# Mutating a minibinder against a Burkholderiaceae adhesin

The target was an adhesin from Burkholderiaceae, possibly a single domain of it: MQSIAVCAGLAGTPAAHAAGTFDGDWNVTLTCPKGADGASGYRYQFPVEIQQNVLHGEHGERDARGWLTLDGKLEPDGSATLVAQGLTVSPPHANTQAPYSYEVSAQFDATSGSGSRTTSRKCDFVFVKE

The starting design was a 68-residue minibinder: MNIFDRFTAEQIEIIISLAIKKNPLYAKELFKRMVKRALKNPDDPSMLEKVEAAEKAFKKYGLEKLIS

The two are predicted to dock like this:
């Protein structure tokens, strides 16, 4: 009697992670390459926390150049759509700060993750669990 | 885009809790934005639920005075 073939029927099922697998302290490195229009590239490194598959991170100070928050929900399979939010930085003596936001498509496993901004400049996000 | 519209009240409670741990003054600012939006949309019960969820987060951390 061959019972081995019964187990093969699950090979196509997407993997799901146990509850709490992603929870904890993480660090993210956000890298944006030089833009096609010549805009300078940049790199931010900042802490991120995940609790009950909800992600929050903050780079910089609210009123400073480069301030950005990252928020989202991870699905059990580690996929996530995150929202980055920030303010454009005004030049000295200019009073204009305008909010901006964009989506990040991301995938996590238990100790690492990756994501990308899919609009405009293709910025990359690399997550590492502490 | 308004991030409050993207998340359920349960998710808002978690987001606010995480923000409190990192930067409670920013979390207070988020709460103020939520109240302002709820007041501008009195017929939308979902914003009230989210305000209540955020209040629960501040209460959990003993920081009710920041938002009273």
């Amino acid at each position: 009697m061959q019972s081995i073939a019964v187990c093969a029927g699950l090979a196509g099922t997407p993997a799901a992670h146990a509850a709490g697998t992603f929870d904890g302290d993480w660090n993210v490195t956000l890298t944006c390459p030089k833009g096609a229009d010549g805009a300078s590239g940049y790199r931010y490194q900042f802490p991120v926390e995940i609790q009950q598959n909800v992600l929050h991170g903050e780079h910089g100070e609210r009123d400073a150049r480069g301030w950005l928050t990252l928020d989202g929900k991870l699905e059990p399979d580690g996929s996530a759509t995150l929202v980055a939010q920030g303010l454009t930085v005004s030049p000295p003596h200019a009073n204009t700060q305008a909010p901006y936001s964009y989506e990040v498509s991301a995938q996590f496993d238990a100790t690492s993750g990756s994501g990308s901004r899919t609009t405009s400049r293709k910025c990359d996000f690399v997550f590492v669990k502490e | 885009m308004n991030i409050f519209d993207r998340f359920t009240a349960e998710q808002i409670e978690i987001i606010i809790s995480l923000a409190i741990k990192k930067n409670p003054l920013y979390a207070k600012e988020l709460f103020k934005r939520m109240v302002k939006r709820a007041l501008k949309n009195p017929d939308d019960p979902s914003m009230l639920e989210k305000v209540e969820a955020a209040e629960k987060a501040f209460k959990k951390y003993g920081l009710e005075k920041l938002i009273s």

All structures and binding effects described here are computed estimates, and confirming them would take experiments.

## Trial 1: Q11R/L18Q

In the binder's first helix, Q11 became a positively charged arginine and L18 a polar glutamine. Neither had known contacts, because the starting design, the first baseline, could not be placed reliably on the target. The pair was predicted to be harmful and was dropped. The variant's placement was also uncertain, so contacts could not explain why.

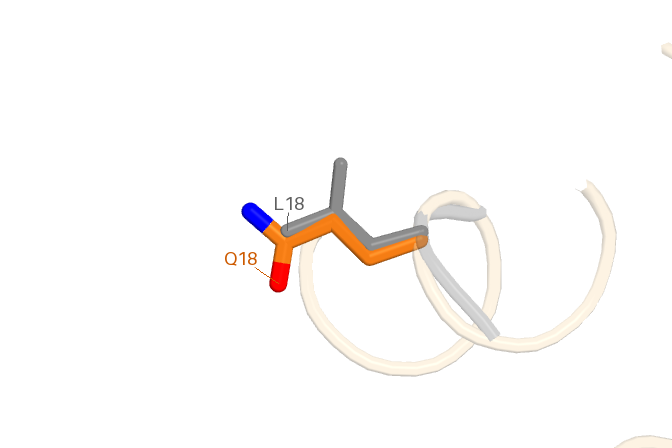
L18Q, with the old binder laid onto the new pose, the old side chain gray and the new one orange; target residues, blue in close-ups, are too distant to appear. Each close-up shows one of several predicted models, with close polar atoms joined by dashes; the discussion ignores those that don't recur across predictions.

## Trial 2: I14Q

The binder's I14, a first-helix residue with no assignable partners, became glutamine. This was predicted to be harmful, and isoleucine stayed. No clear binding mode emerged, though the loss of hydrophobic surface may have mattered.

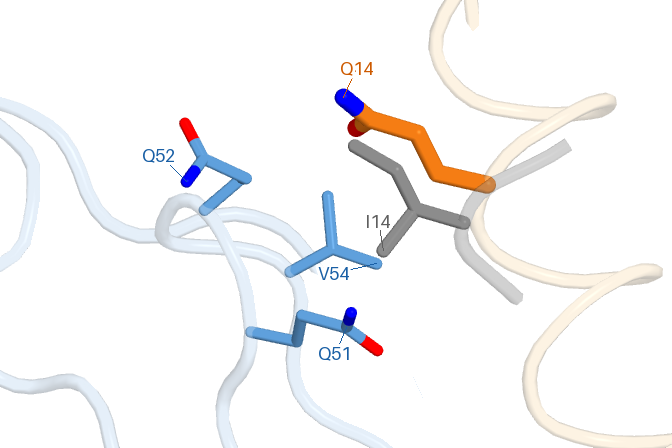
I14Q with target residues Q51, Q52 and V54.

## Trial 3: I3L/N23H

Two binder loop residues with unknown contacts changed together, I3 to its isomer leucine and N23 to the larger histidine. The combination was predicted to be harmful and was set aside. The complex remained unresolved, and neither mutation could be singled out.

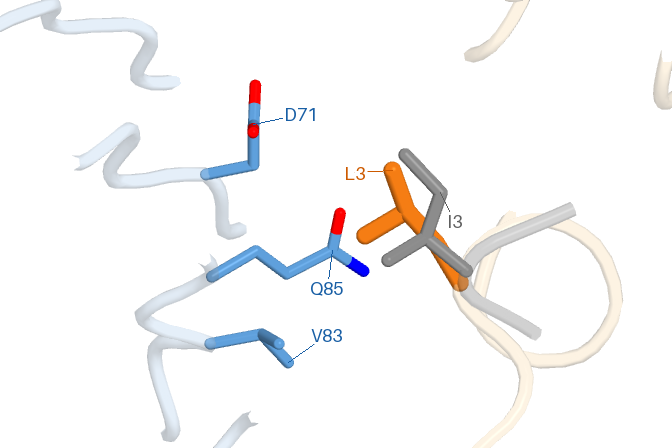
I3L with target residues D71, V83 and Q85.

## Trial 4: F7A/Q11Y

This trial removed an aromatic ring at binder loop position 7 and added one at helix position 11, neither of which had established contacts. Predicted to be harmful, the exchange was discarded. Without a dependable model of the complex, the cause stayed open.

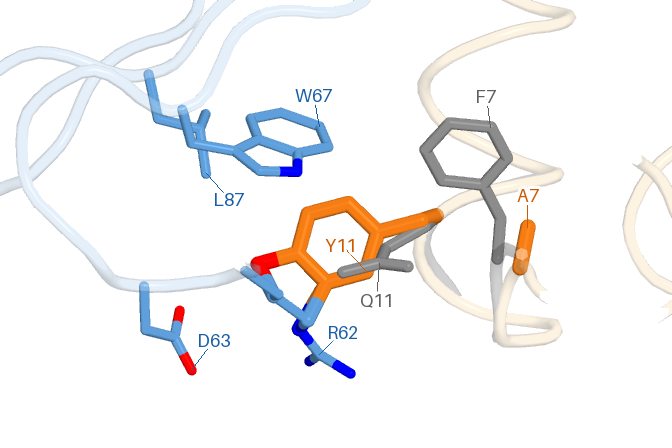
F7A/Q11Y with target residues R62, D63, W67 and L87, the old binder laid onto the new pose.

## Trial 5: I14N

The binder's I14, still without defined partners, became a small, polar asparagine. The mutation was predicted to be harmful, leaving the baseline unchanged. Placement was again uncertain, but two amides had now fared worse than isoleucine, suggesting a preference for a hydrophobic side chain.

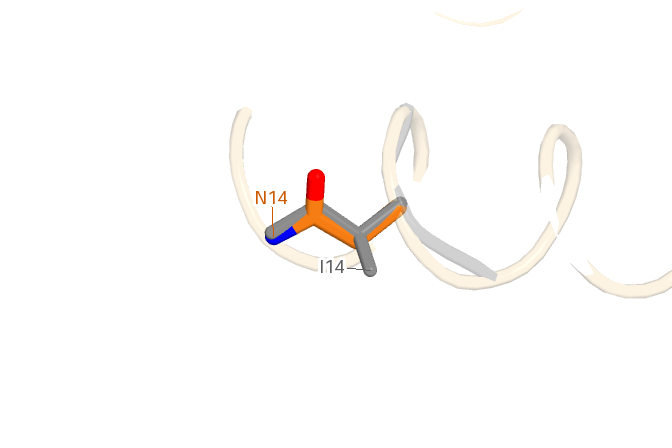
I14N, with the old binder laid onto the new pose and no target residue near enough to draw.

## Trial 6: A19E

Glutamate added length and negative charge in place of A19, a first-helix binder residue with undetermined contacts. It was predicted to be harmless, making little difference, and was not kept. Since neither version docked convincingly, this said little about what a formed interface would tolerate.

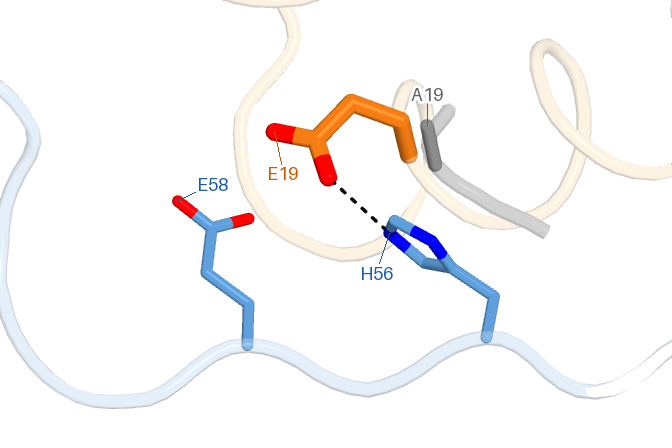
A19E with target residues H56 and E58.

## Trial 7: A19Q/Y26I

The binder's A19 became glutamine, while Y26 in its second helix became isoleucine. Neither had a trustworthy position against the target. Together they were predicted to be harmful, and both were dropped. The variant offered no reliable contacts to account for this.

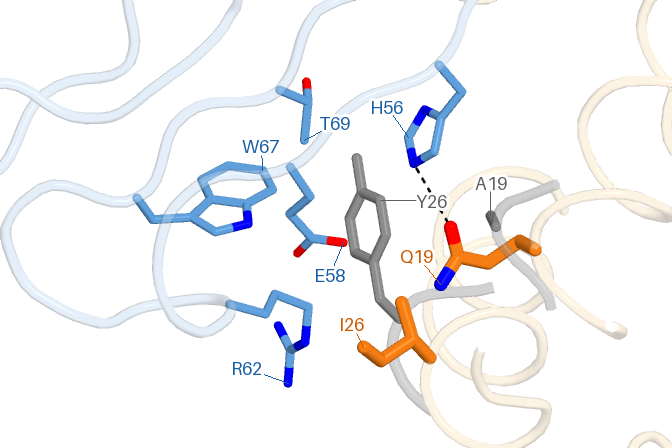
A19Q/Y26I with target residues H56, E58, R62, W67 and T69.

## Trial 8: K22I/N23G

Where the binder's first helix ran into a loop, K22 became isoleucine and N23 glycine. Their original partners were unknown. The pair was predicted to be harmful and went no further. Docking stayed ambiguous, although losing polar groups or loosening the backbone could have contributed.

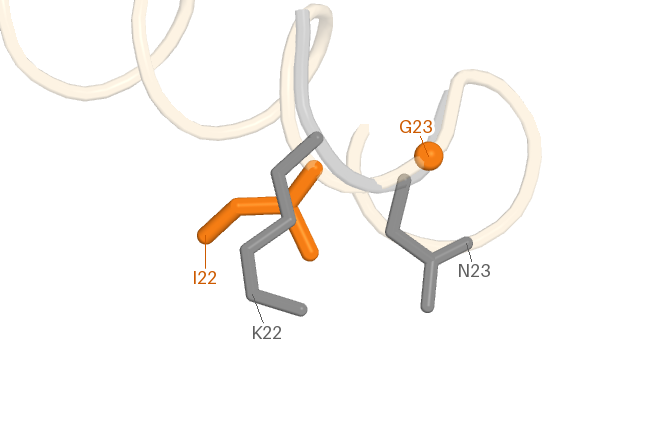
K22I/N23G, with the old binder laid onto the new pose and no target residue in drawing range.

## Trial 9: I3M/L18A

Binder loop residue I3 became a flexible methionine, and L18 was trimmed to alanine, again with no baseline contacts to go on. This was predicted to be harmful, so the starting design remained the baseline. No credible interface appeared to explain the result.

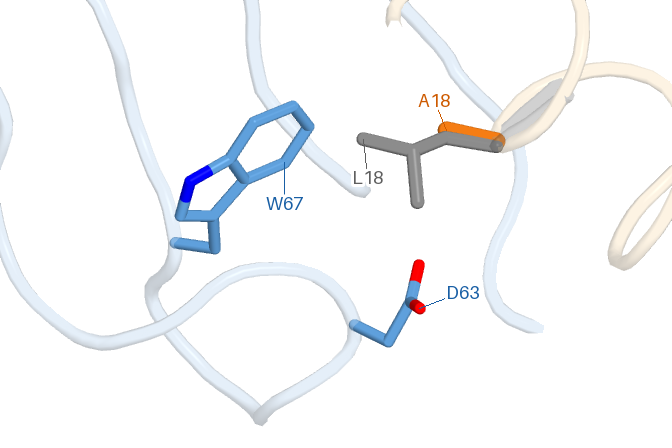
L18A with target residues D63 and W67, the old binder laid onto the new pose.

## Trial 10: L18M

The binder's branched L18, whose contacts were undefined, became an unbranched methionine. This was predicted to be very helpful, and the variant became the baseline.

The binder now settled clearly on the target's strands, with M18 lying against E49, Q51, V54, L55 and H56. Methionine is hydrophobic like leucine but reaches farther and bends more freely, which probably suited this mixed surface of polar and nonpolar side chains.

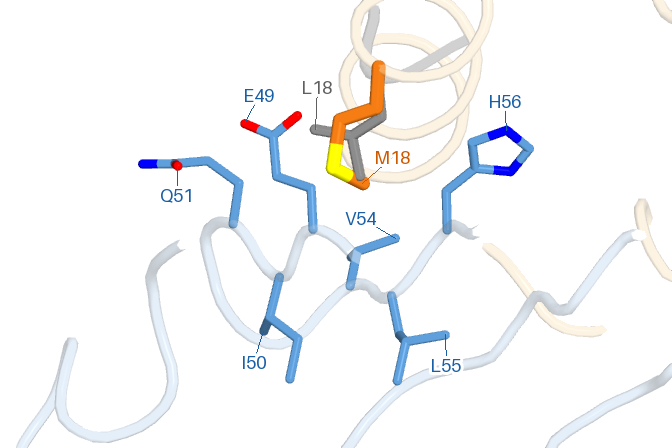
L18M with target residues E49, I50, Q51, V54, L55 and H56.

## Trial 11: N2D/I3L

In the binder's opening loop, N2 became aspartate and I3 leucine. N2 had made no lasting contact, while I3 had rested on the target's V83. The pair was predicted to be helpful and joined L18M in the baseline.

L3 touched the target's D71 as well as V83, whereas D2 found no steady partner. Better packing or the added charge might have been responsible, but their effects were not separated. I3L had also appeared in the harmful trial 3, with a different companion and before the binder had a clear placement.

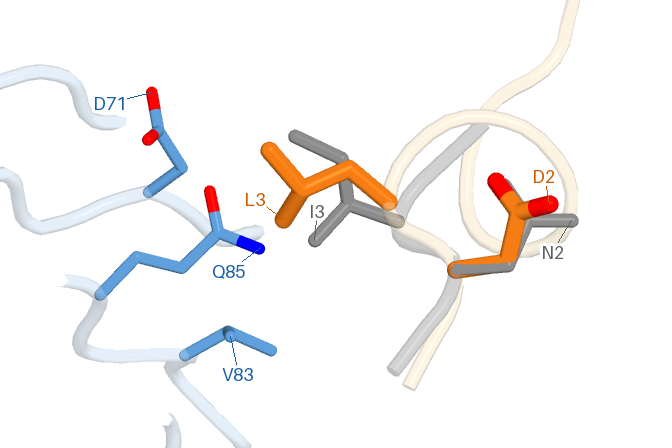
N2D/I3L with target residues D71, V83 and Q85.

## Trial 12: Y26F

The binder's Y26, which lay against the target's W67 and T69, lost its hydroxyl group. This small change was predicted to be very harmful, and tyrosine was retained.

F26 kept those neighbors and also reached the target's H56, but the salt bridge between binder E29 and target R62 disappeared. The hydroxyl may have helped position the ring, and with it the second helix, so that those charges could meet.

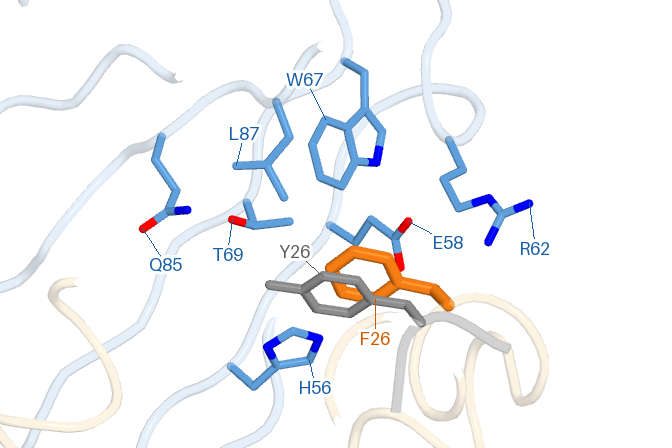
Y26F with target residues including H56, R62, W67 and T69.

## Trial 13: M18Y

Tyrosine replaced the binder's M18, which had nestled among the target's E49, Q51, V54, L55 and H56. The swap was predicted to be severely harmful and was discarded. The binder lost its defined placement, perhaps because a broad, rigid ring could not follow the surface as methionine had.

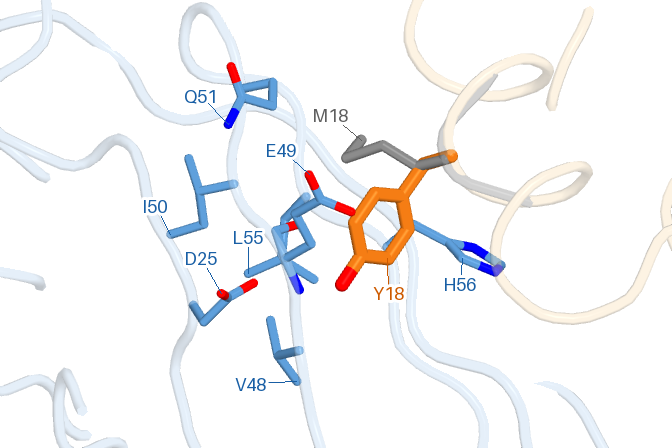
M18Y laid onto the earlier design's pose, with target residues including E49, Q51, L55 and H56.

## Trial 14: M1N

The binder's first residue, M1, had touched the target's V83 and E103 before being changed to asparagine. Predicted to be harmless but no real gain, the mutation was not carried forward. N1 only grazed the target's Q85, suggesting that the terminal methionine's contacts were dispensable.

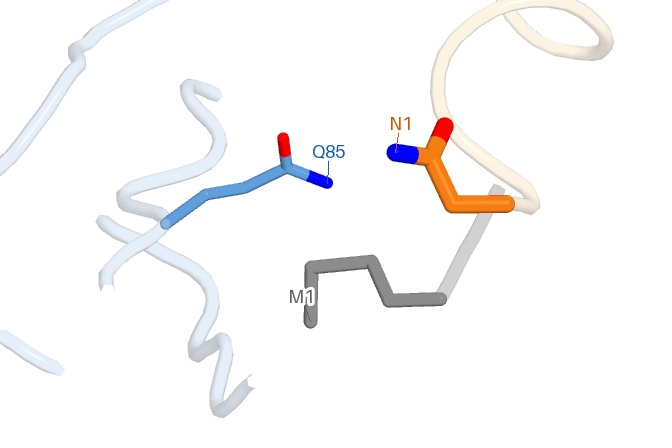
M1N with target residue Q85, the old binder laid onto the new pose.

## Trial 15: M18F/E29R

Phenylalanine replaced the binder's M18 on the patch around target V54, and arginine replaced E29, the second helix's salt-bridge partner for target R62. The combination was predicted to be very harmful, and the baseline stood.

No reliable binding mode survived. The ring may have fitted poorly, and R29 may have been repelled by the target's R62, but either could have dominated.

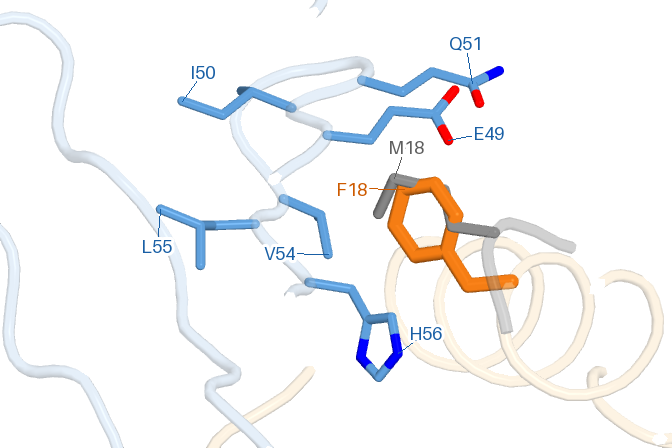
M18F with target residues E49, I50, Q51, V54, L55 and H56.

## Trial 16: M18N

The binder's M18, seated between the target's E49 and H56, became asparagine. This was predicted to be strongly harmful, so methionine stayed. The complex again became uncertain, plausibly because asparagine was too short and polar to cover the same patch.

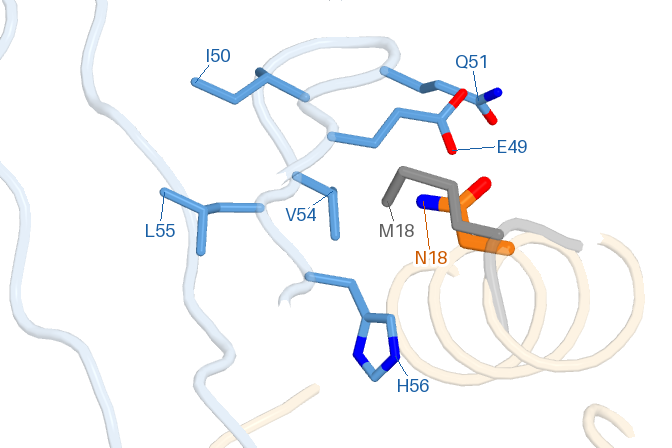
M18N with target residues E49, I50, Q51, V54, L55 and H56.

## Trial 17: K32E

This mutation reversed the charge of K32, a residue in the binder's second helix with no persistent target contact. It was predicted to be helpful and entered the baseline. E32 had no steady partner either, so contacts did not explain the gain. A change in charge balance, within the binder or at longer range, was one possibility.

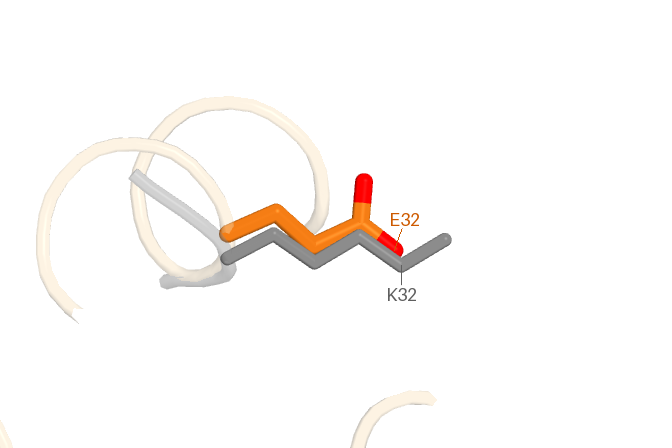
K32E, with no target residue close enough to draw.

## Trial 18: Q11L/A19N

In the binder's first helix, Q11 became leucine and A19 asparagine. They had rested against the target's V54 and H56, respectively. The pair was predicted to be very harmful and was dropped.

The binder could no longer be placed reliably. Asparagine might have crowded the target's H56 or weakened the helix, but leucine's share of the effect was unknown.

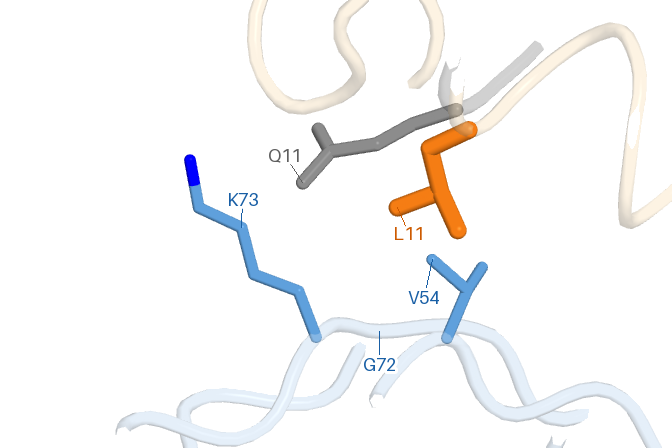
Q11L laid onto the earlier design's pose, with target residues V54, G72 and K73.

## The final design: N2D/I3L/L18M/K32E

The best design combined the mutations from trials 10, 11 and 17. It was predicted to be far better than the start and had a confidently modelled interface.

Final sequence: MDLFDRFTAEQIEIIISMAIKKNPLYAKELFERMVKRALKNPDDPSMLEKVEAAEKAFKKYGLEKLIS

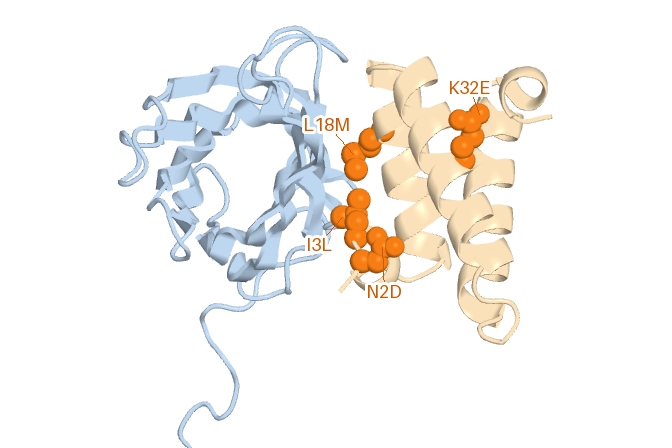
The whole final complex, with the target pale blue, the binder pale orange and the side chains of N2D/I3L/L18M/K32E as orange spheres.

## What this target wants from a binder

The predictions favored a helix lying across the target's strands, anchored by a long, flexible, hydrophobic methionine at binder position 18. Leucine, tyrosine and asparagine each did far worse there. Nearby, binder Q11, I14 and I15 gathered around target V54, and the small A19 sat against target H56. Position 14 appeared to prefer a hydrophobic residue, although it was varied only before the interface was defined.

Polar contacts bordered this core in the final model. Binder R6, K21 and E29 formed salt bridges with target E103, E49 and R62, respectively, and binder N23 hydrogen-bonded to target E58, though none was tested alone. The binder's opening loop added packing, with L3 on target V83 and F7 on target D71 and G72. Against target W67 and T69, binder position 26 strongly favored tyrosine over phenylalanine. Away from the contacts, glutamate was preferred to lysine at binder position 32.

The predictions argued most clearly against a rigid ring or short polar side chain at binder position 18, an amide at position 14, and removing the hydroxyl of Y26.